# A nanobody against a bacterial nucleotidyltransferase domain-containing protein

The target, a bacterial nucleotidyltransferase domain-containing protein, possibly shown as a single domain: MVKTKTEIRSIIEDSIRYLRNKISISSAYLFGSYASGTAGAWSDIDLAVFSRDADKMKIEDKAKLASELRLRCHTEVELHIFPQRALKEARTTNFYGYILKTGKKVF

The starting nanobody, numbered sequentially along its chain: QVQLQESGGGLVQAGGSLRLSCAASGSTRRIYFTGWYRQAPGKQRELVAVIFRGVTYYADSVKGRFTISRDNAKNTVYLQMDSLRPEDTAVYYCNALARGFHYKEYWGQGTQVTVSS

The predicted pose of the binder on its target:
Amino acid sequence: MVKTKTEIRSIIEDSIRYLRNKISISSAYLFGSYASGTAGAWSDIDLAVFSRDADKMKIEDKAKLASELRLRCHTEVELHIFPQRALKEARTTNFYGYILKTGKKVF
Amino acid sequence: QVQLQESGGGLVQAGGSLRLSCAASGSTRRIYFTGWYRQAPGKQRELVAVIFRGVTYYADSVKGRFTISRDNAKNTVYLQMDSLRPEDTAVYYCNALARGFHYKEYWGQGTQVTVSS
Repeated sequence: MVKTKTEIRSIIEDSIRYLRNKISISSAYLFGSYASGTAGAWSDIDLAVFSRDADKMKIEDKAKLASELRLRCHTEVELHIFPQRALKEARTTNFYGYILKTGKKVF
Repeated sequence: QVQLQESGGGLVQAGGSLRLSCAASGSTRRIYFTGWYRQAPGKQRELVAVIFRGVTYYADSVKGRFTISRDNAKNTVYLQMDSLRPEDTAVYYCNALARGFHYKEYWGQGTQVTVSS
């Protein structure tokens, strides 16, 4: 069953509450199939988080945080952790610009 | 580690067509292709078309002329370019992210497309 907008909002809010206890969040965006309205029954929720802490984190730390979010909060969320500087680097020339242009700001 | 290789570029007259391919290789369990980008001489690299987890998006300058697609079995993304114009002349790059490693970016080396008038 494709999740409703209300369900998506609740999942995102819970996820952000959890993540804010672990890393700084400059902004966050819902993108991908749920943002474009093309989600199917088994689609993940793509959540992009832009954080000052991203450059300080090892790959293992990012993976651990993503796994903890899925285990403790919501298995449906595909977490994408990007550096805060990517917001200033977002242009028509890169994937960050696609996220900002087509996604929905949720934090 | 993942490597991306573009192919299919070349010289074509205005109005013609080309099909670009981007094949991923290496020992990766999963990648997310993001799409195709291009860089004309003296300009910044710009997004041409996105294919991300089945969602497509096209820059206004190519909408209706270019089509992005994916063959999951071959780990390959394609860009069909029809009704080519001289302003489409650029080096075309594909890009991918590695799921599970929180988005290491991978870029190909690029393939030249030259559209003569």

Every structure and binding change here is computed, not measured, and reflects how a structure prediction model rates each variant's interface.

## CDR2 and CDR3 along the target's surface

What does Phe52Tyr do in the binder's CDR2? Predicted affinity is lower than for the starting design, which stays the parent sequence. Phe52 rests against the target's Phe31 and Phe95, but with tyrosine the model finds no reliable binding position. The added hydroxyl may be hard to accommodate among these rings.

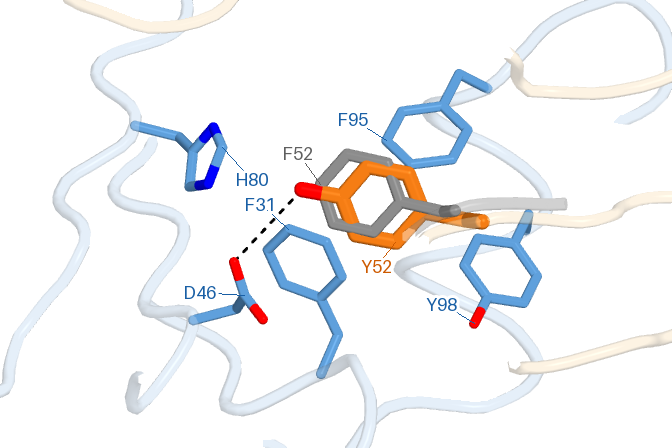
Phe52Tyr near Phe31 and Phe95, with the old side chain gray, the new one orange and target residues blue. Each close-up shows one of several predicted models, with close polar atoms joined by dashes; some don't hold up in repeat predictions, and the text doesn't count them.

How about Val55Arg in CDR2 with His102Tyr in CDR3? The pair lowers predicted affinity. Val55 lies against target Gly32 and Ser33, and His102 hydrogen-bonds to the backbone of target Leu79. Both replacements are larger, but the variant's placement is too uncertain to blame either.

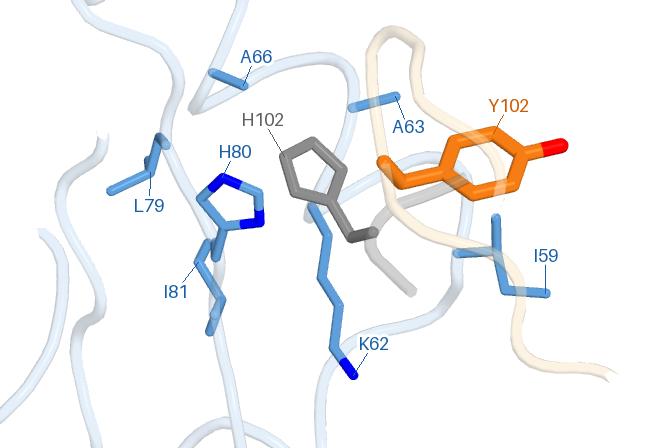
His102Tyr near target Ile59, Lys62 and Leu79.

What happens with Leu97Trp in CDR3? Again, predicted affinity is lower. Leucine touches the target's Phe95, and although tryptophan offers more hydrophobic surface, this variant has no dependable pose to explain the loss.

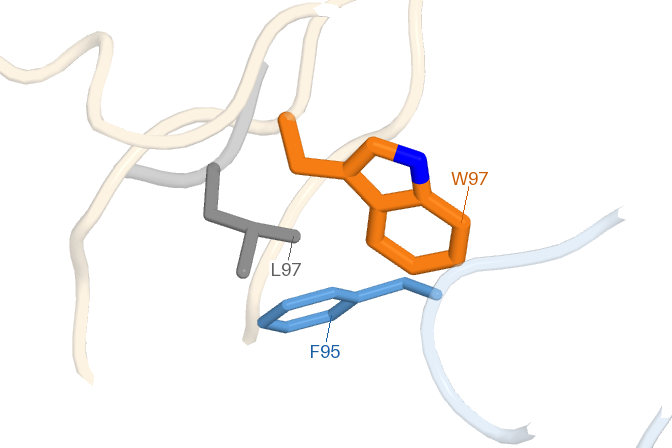
Leu97Trp beside target Phe95.

And Val55Ile with Tyr57Val, both in CDR2? Predicted affinity drops, and the docking becomes uncertain. Isoleucine adds bulk beside target Ser33, while valine removes a ring that lies on target Tyr98, Lys101 and Thr102 and hydrogen-bonds to that lysine. Either could be responsible.

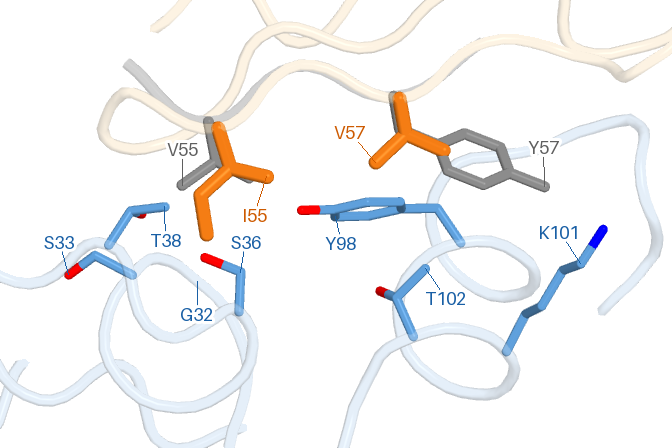
Val55Ile and Tyr57Val laid onto the parent's pose, near target Ser33, Tyr98, Lys101 and Thr102.

What if Val55Asp, Leu97Trp and His102Asp come together? Predicted affinity is much higher, and this variant becomes the parent sequence. The binder shifts on the target. Where valine only touched the surface, Asp55 hydrogen-bonds to the backbone of target Ser33 and to Ser36 and Thr38, donors well suited to a carboxylate. Trp97 spreads across target Thr93, Phe95 and Tyr96, and Asp102 leaves target Leu79 for Ile59.

The shift also moves the hydrogen bond of binder Tyr32 from target Glu78 to His80. No single substitution can claim the gain, but since Leu97Trp alone was unfavorable, its effect seems to depend on the changes around it.

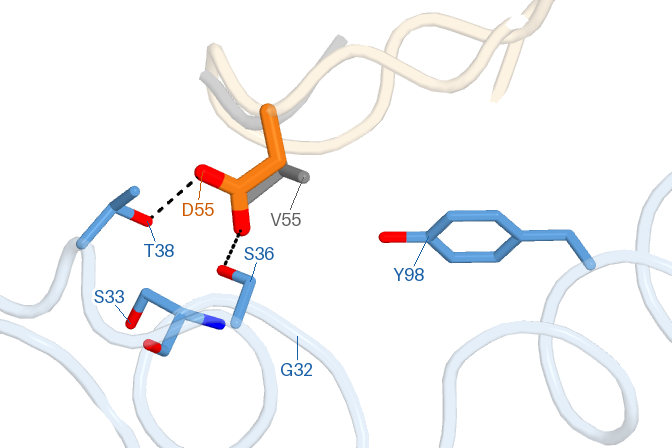
Val55Asp among target Gly32, Ser33, Ser36 and Thr38.

## Around the target's Phe95, Lys62 and acidic patch

How does this parent respond to Arg53Lys in CDR2 plus Trp97Phe and Phe101Leu in CDR3? Its predicted affinity falls sharply. Lys53 keeps arginine's salt bridges to target Asp44, Asp46 and Glu78. Phe97, however, reaches only target Phe95, and Leu101 gives up target Ala66, Ile81 and a backbone hydrogen bond to Lys62. The CDR3 changes look the likelier cause.

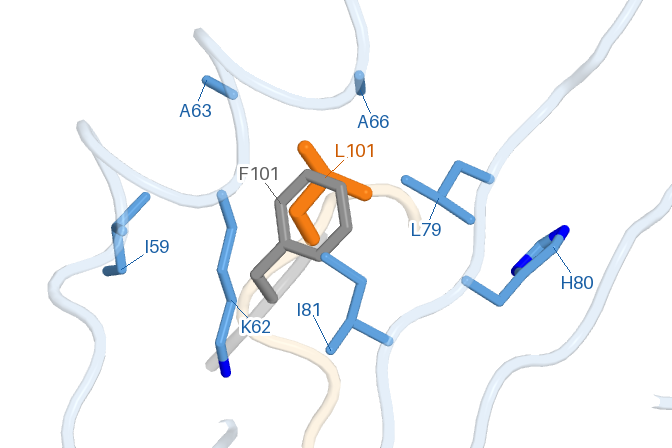
Phe101Leu near target Lys62, Ala63, Ala66 and Ile81.

What about Tyr103His alone, in CDR3? The result is lower predicted affinity. Histidine still touches target Phe82 and hydrogen-bonds to the backbone of Ile81, but it loses tyrosine's hydrogen bond to Lys62 and contact with Pro83. The smaller ring probably lacks the reach.

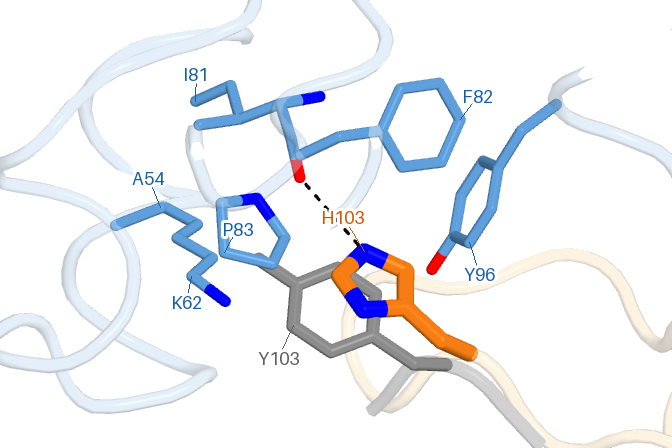
Tyr103His near target Lys62, Ile81, Phe82 and Pro83.

What follows from Asn95His, at the base of the binder's CDR3? Predicted affinity is much lower. Asparagine sits against target Asn94, whereas histidine finds no lasting partner. Binder Phe33 and Tyr37 lose touch with Asn94 too, suggesting that the bulkier ring disturbs its surroundings.

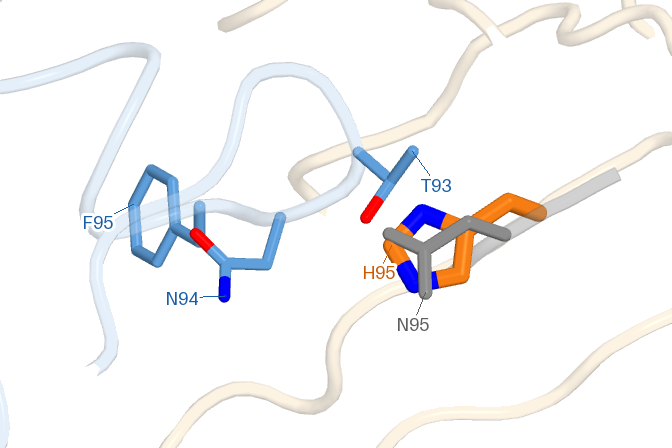
Asn95His beside target Thr93, Asn94 and Phe95.

Suppose Arg53Lys is paired with Trp97Val? Predicted affinity goes down. Lysine again preserves the salt bridges, while valine keeps target Phe95 but lets go of Thr93 and Tyr96. Both smaller replacements for Trp97 lose these neighbors, which hints that the broad ring is useful in this pose.

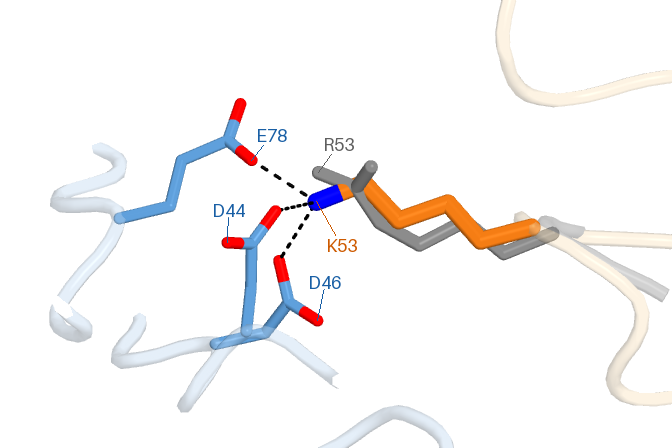
Arg53Lys facing target Asp44, Asp46 and Glu78.

Where do Arg53Gly and Asp55Glu take the design? They bring a large drop in predicted affinity and no trustworthy pose. Glycine removes the positive charge facing the target's acidic patch, and glutamate lengthens a side chain that already reaches target Ser33, Ser36 and Thr38. Both are plausible causes.

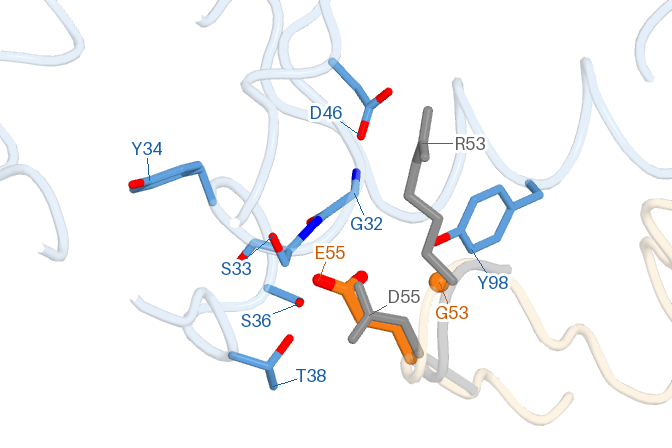
Asp55Glu and Arg53Gly laid onto the parent's pose, near target Ser33, Ser36, Thr38 and Asp46.

What comes of Phe101Ile with Glu105Ser in CDR3? Predicted affinity is far lower. In the parent, Phe101 lies on target Lys62, Ala63, Ala66 and Ile81, and Glu105 touches target Thr93. The variant cannot be placed reliably, so the contacts leave the loss unexplained.

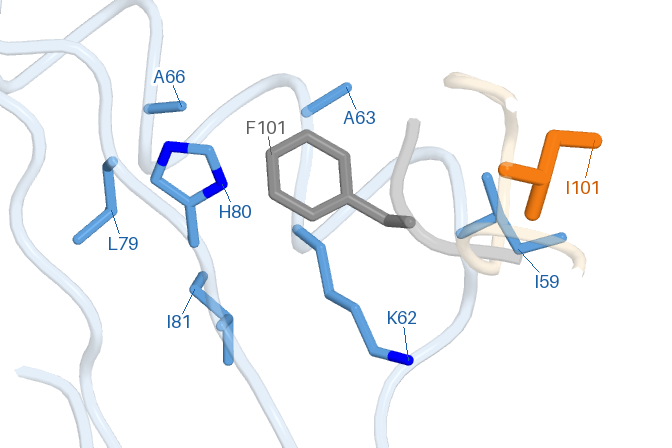
Phe101Ile laid onto the parent's pose, near target Lys62, Ala63, Ala66 and Ile81.

How do Tyr57His, Phe101Trp and Tyr103Lys fare together? They lower predicted affinity greatly. Trp101 extends to target Ile59 and Leu79, but the backbone hydrogen bond to Lys62 disappears. His57 loses target Tyr98 and Lys101, and Lys103 keeps only target Phe82. Wider contact at one position apparently does not make up for these losses.

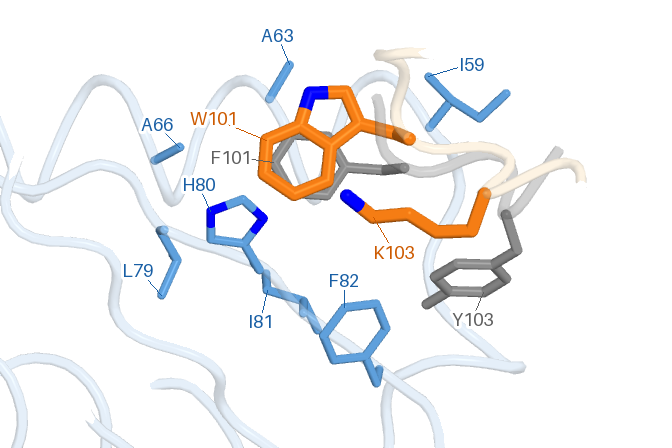
Phe101Trp and Tyr103Lys near target Ile59, Leu79, Ile81 and Phe82.

## CDR1 and the neighboring loops

What is the effect of Tyr32Ser with Phe33Leu in CDR1? Predicted affinity falls steeply, and the model no longer settles on a pose. Binder Tyr32 contacts target His80 and Phe95, while Phe33 contacts target Asn94, Phe95 and Tyr98. Removing both rings may leave too little hydrophobic surface against this aromatic area.

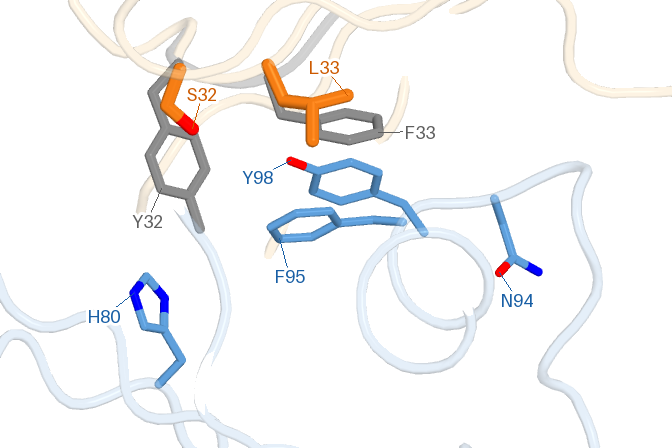
Phe33Leu and Tyr32Ser near target His80, Asn94, Phe95 and Tyr98.

And if the pair is Tyr32Ile and Arg53Lys? Predicted affinity is higher, making this the new parent sequence. Ile32 gives up target His80, hydrogen bond included, but stays on Phe95, and Lys53 holds the same salt bridges. In CDR3, Trp97 gains contact with target Asn94, Arg99 with Glu78 and Phe101 with Ile59, though some contacts elsewhere are lost. A small resettling may explain the gain, which belongs to the two substitutions jointly.

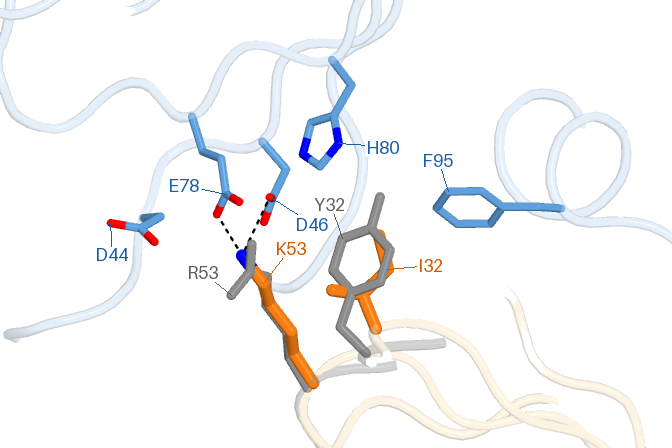
Arg53Lys and Tyr32Ile near target Asp44, Asp46, Glu78, His80 and Phe95.

What do Ile32Leu, Asp102Asn and Tyr103Arg do to this parent? They leave predicted affinity much lower. Leu32 still touches target Phe95, but neutral Asn102 cannot keep the salt bridge that Asp102 now makes with target Lys62. Arg103 retains tyrosine's current hydrogen bond to target His80 and contact with Phe82, yet loses Phe95. A more positive loop near Lys62 may be part of the cost.

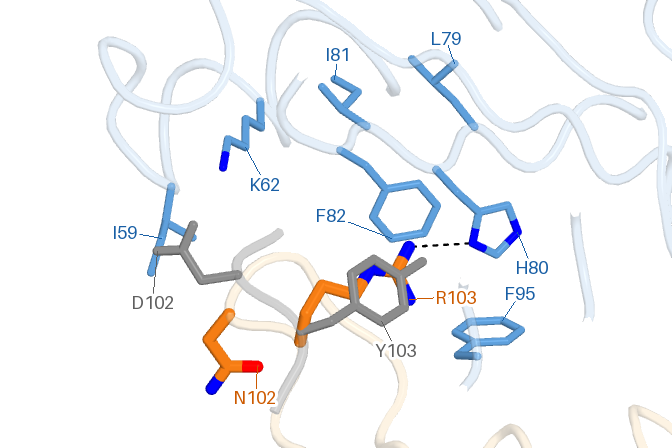
Tyr103Arg and Asp102Asn near target Lys62, His80, Phe82 and Phe95.

How does Phe33Met combine with Tyr57Trp? Predicted affinity is far lower, with no convincing docking. Methionine replaces a flat ring on target Phe95 and Tyr98 with a flexible chain, and tryptophan enlarges the ring on target Tyr98, Lys101 and Thr102. Either could upset the fit around Tyr98.

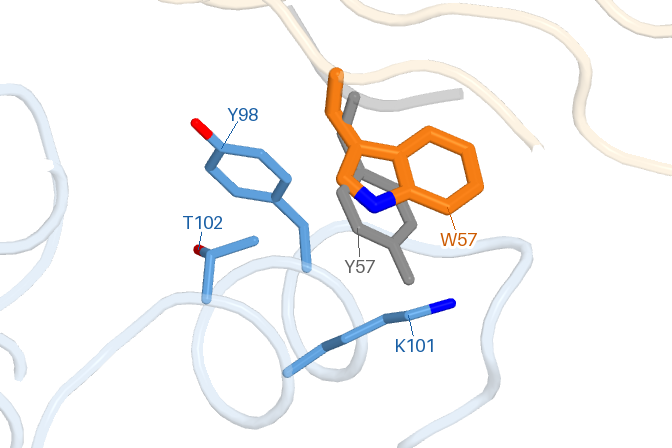
Tyr57Trp beside target Tyr98, Lys101 and Thr102.

## The tip of CDR3

What does Phe101Val do on its own? Predicted affinity is about the same, and the parent sequence stays. Valine keeps contact with target Ile59 and the backbone hydrogen bond to Lys62, but no longer lies against Lys62, Ala63 or Ala66. The ring's packing seems to contribute little here.

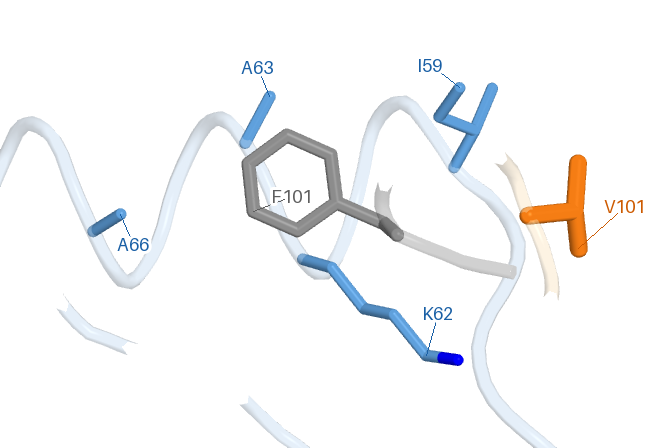
Phe101Val near target Ile59, Lys62, Ala63 and Ala66.

And Phe101Gly? Predicted affinity rises, and the substitution is carried forward. All the side-chain packing goes, leaving the hydrogen bond from the binder's backbone to target Lys62. No new contact explains the gain, though glycine's flexibility might let the loop sit with less strain.

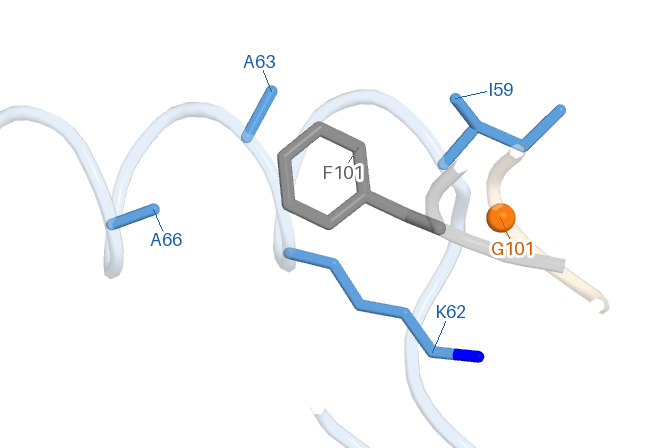
Phe101Gly near target Ile59, Lys62, Ala63 and Ala66.

## What this target wants from a binder

The best design carries Tyr32Ile, Arg53Lys, Val55Asp, Leu97Trp, Phe101Gly and His102Asp. Its interface is modelled with confidence, and its predicted affinity is much higher than the starting design's.

Its sequence: QVQLQESGGGLVQAGGSLRLSCAASGSTRRIIFTGWYRQAPGKQRELVAVIFKGDTYYADSVKGRFTISRDNAKNTVYLQMDSLRPEDTAVYYCNAWARGGDYKEYWGQGTQVTVSS

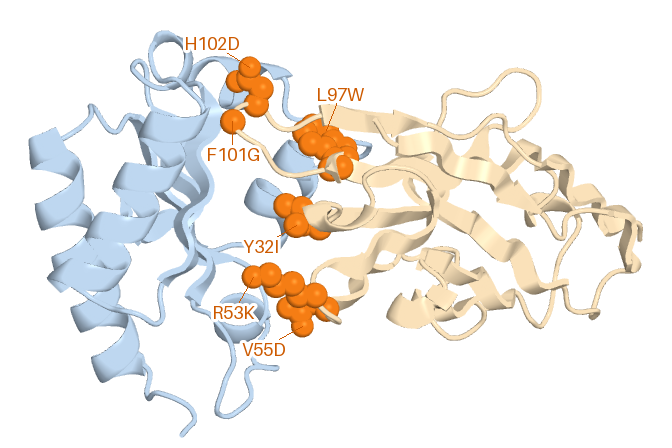
The whole complex, with the target pale blue, the binder pale orange and side chains that differ from the start as orange spheres.

The predictions favor hydrophobic cover for the target's Phe95 and Tyr98. The binder's Ile32, Phe33, Phe52, Trp97 and Tyr103 gather around Phe95, while Phe33, Val50, Phe52 and Tyr57 meet Tyr98. Tryptophan at 97 is favored only in the shifted pose that comes with Asp55 and Asp102.

Around that core, the predictions favor matched polar groups. The binder's Lys53 and Arg99 supply positive charge to the acidic patch of Asp44, Asp46 and Glu78. A short carboxylate at binder position 55 suits target Ser33 and Thr38, and another at 102 pairs with target Lys62. That lysine also bonds to the binder's backbone at 101, where glycine is preferred.

Single substitutions argue against tyrosine at binder position 52 and histidine at 95 or 103. Combined ones caution, less firmly, against removing the charge at 53 or 102, shrinking Trp97, or replacing Phe33 or Tyr57. Extra bulk and added contacts do not by themselves raise predicted affinity.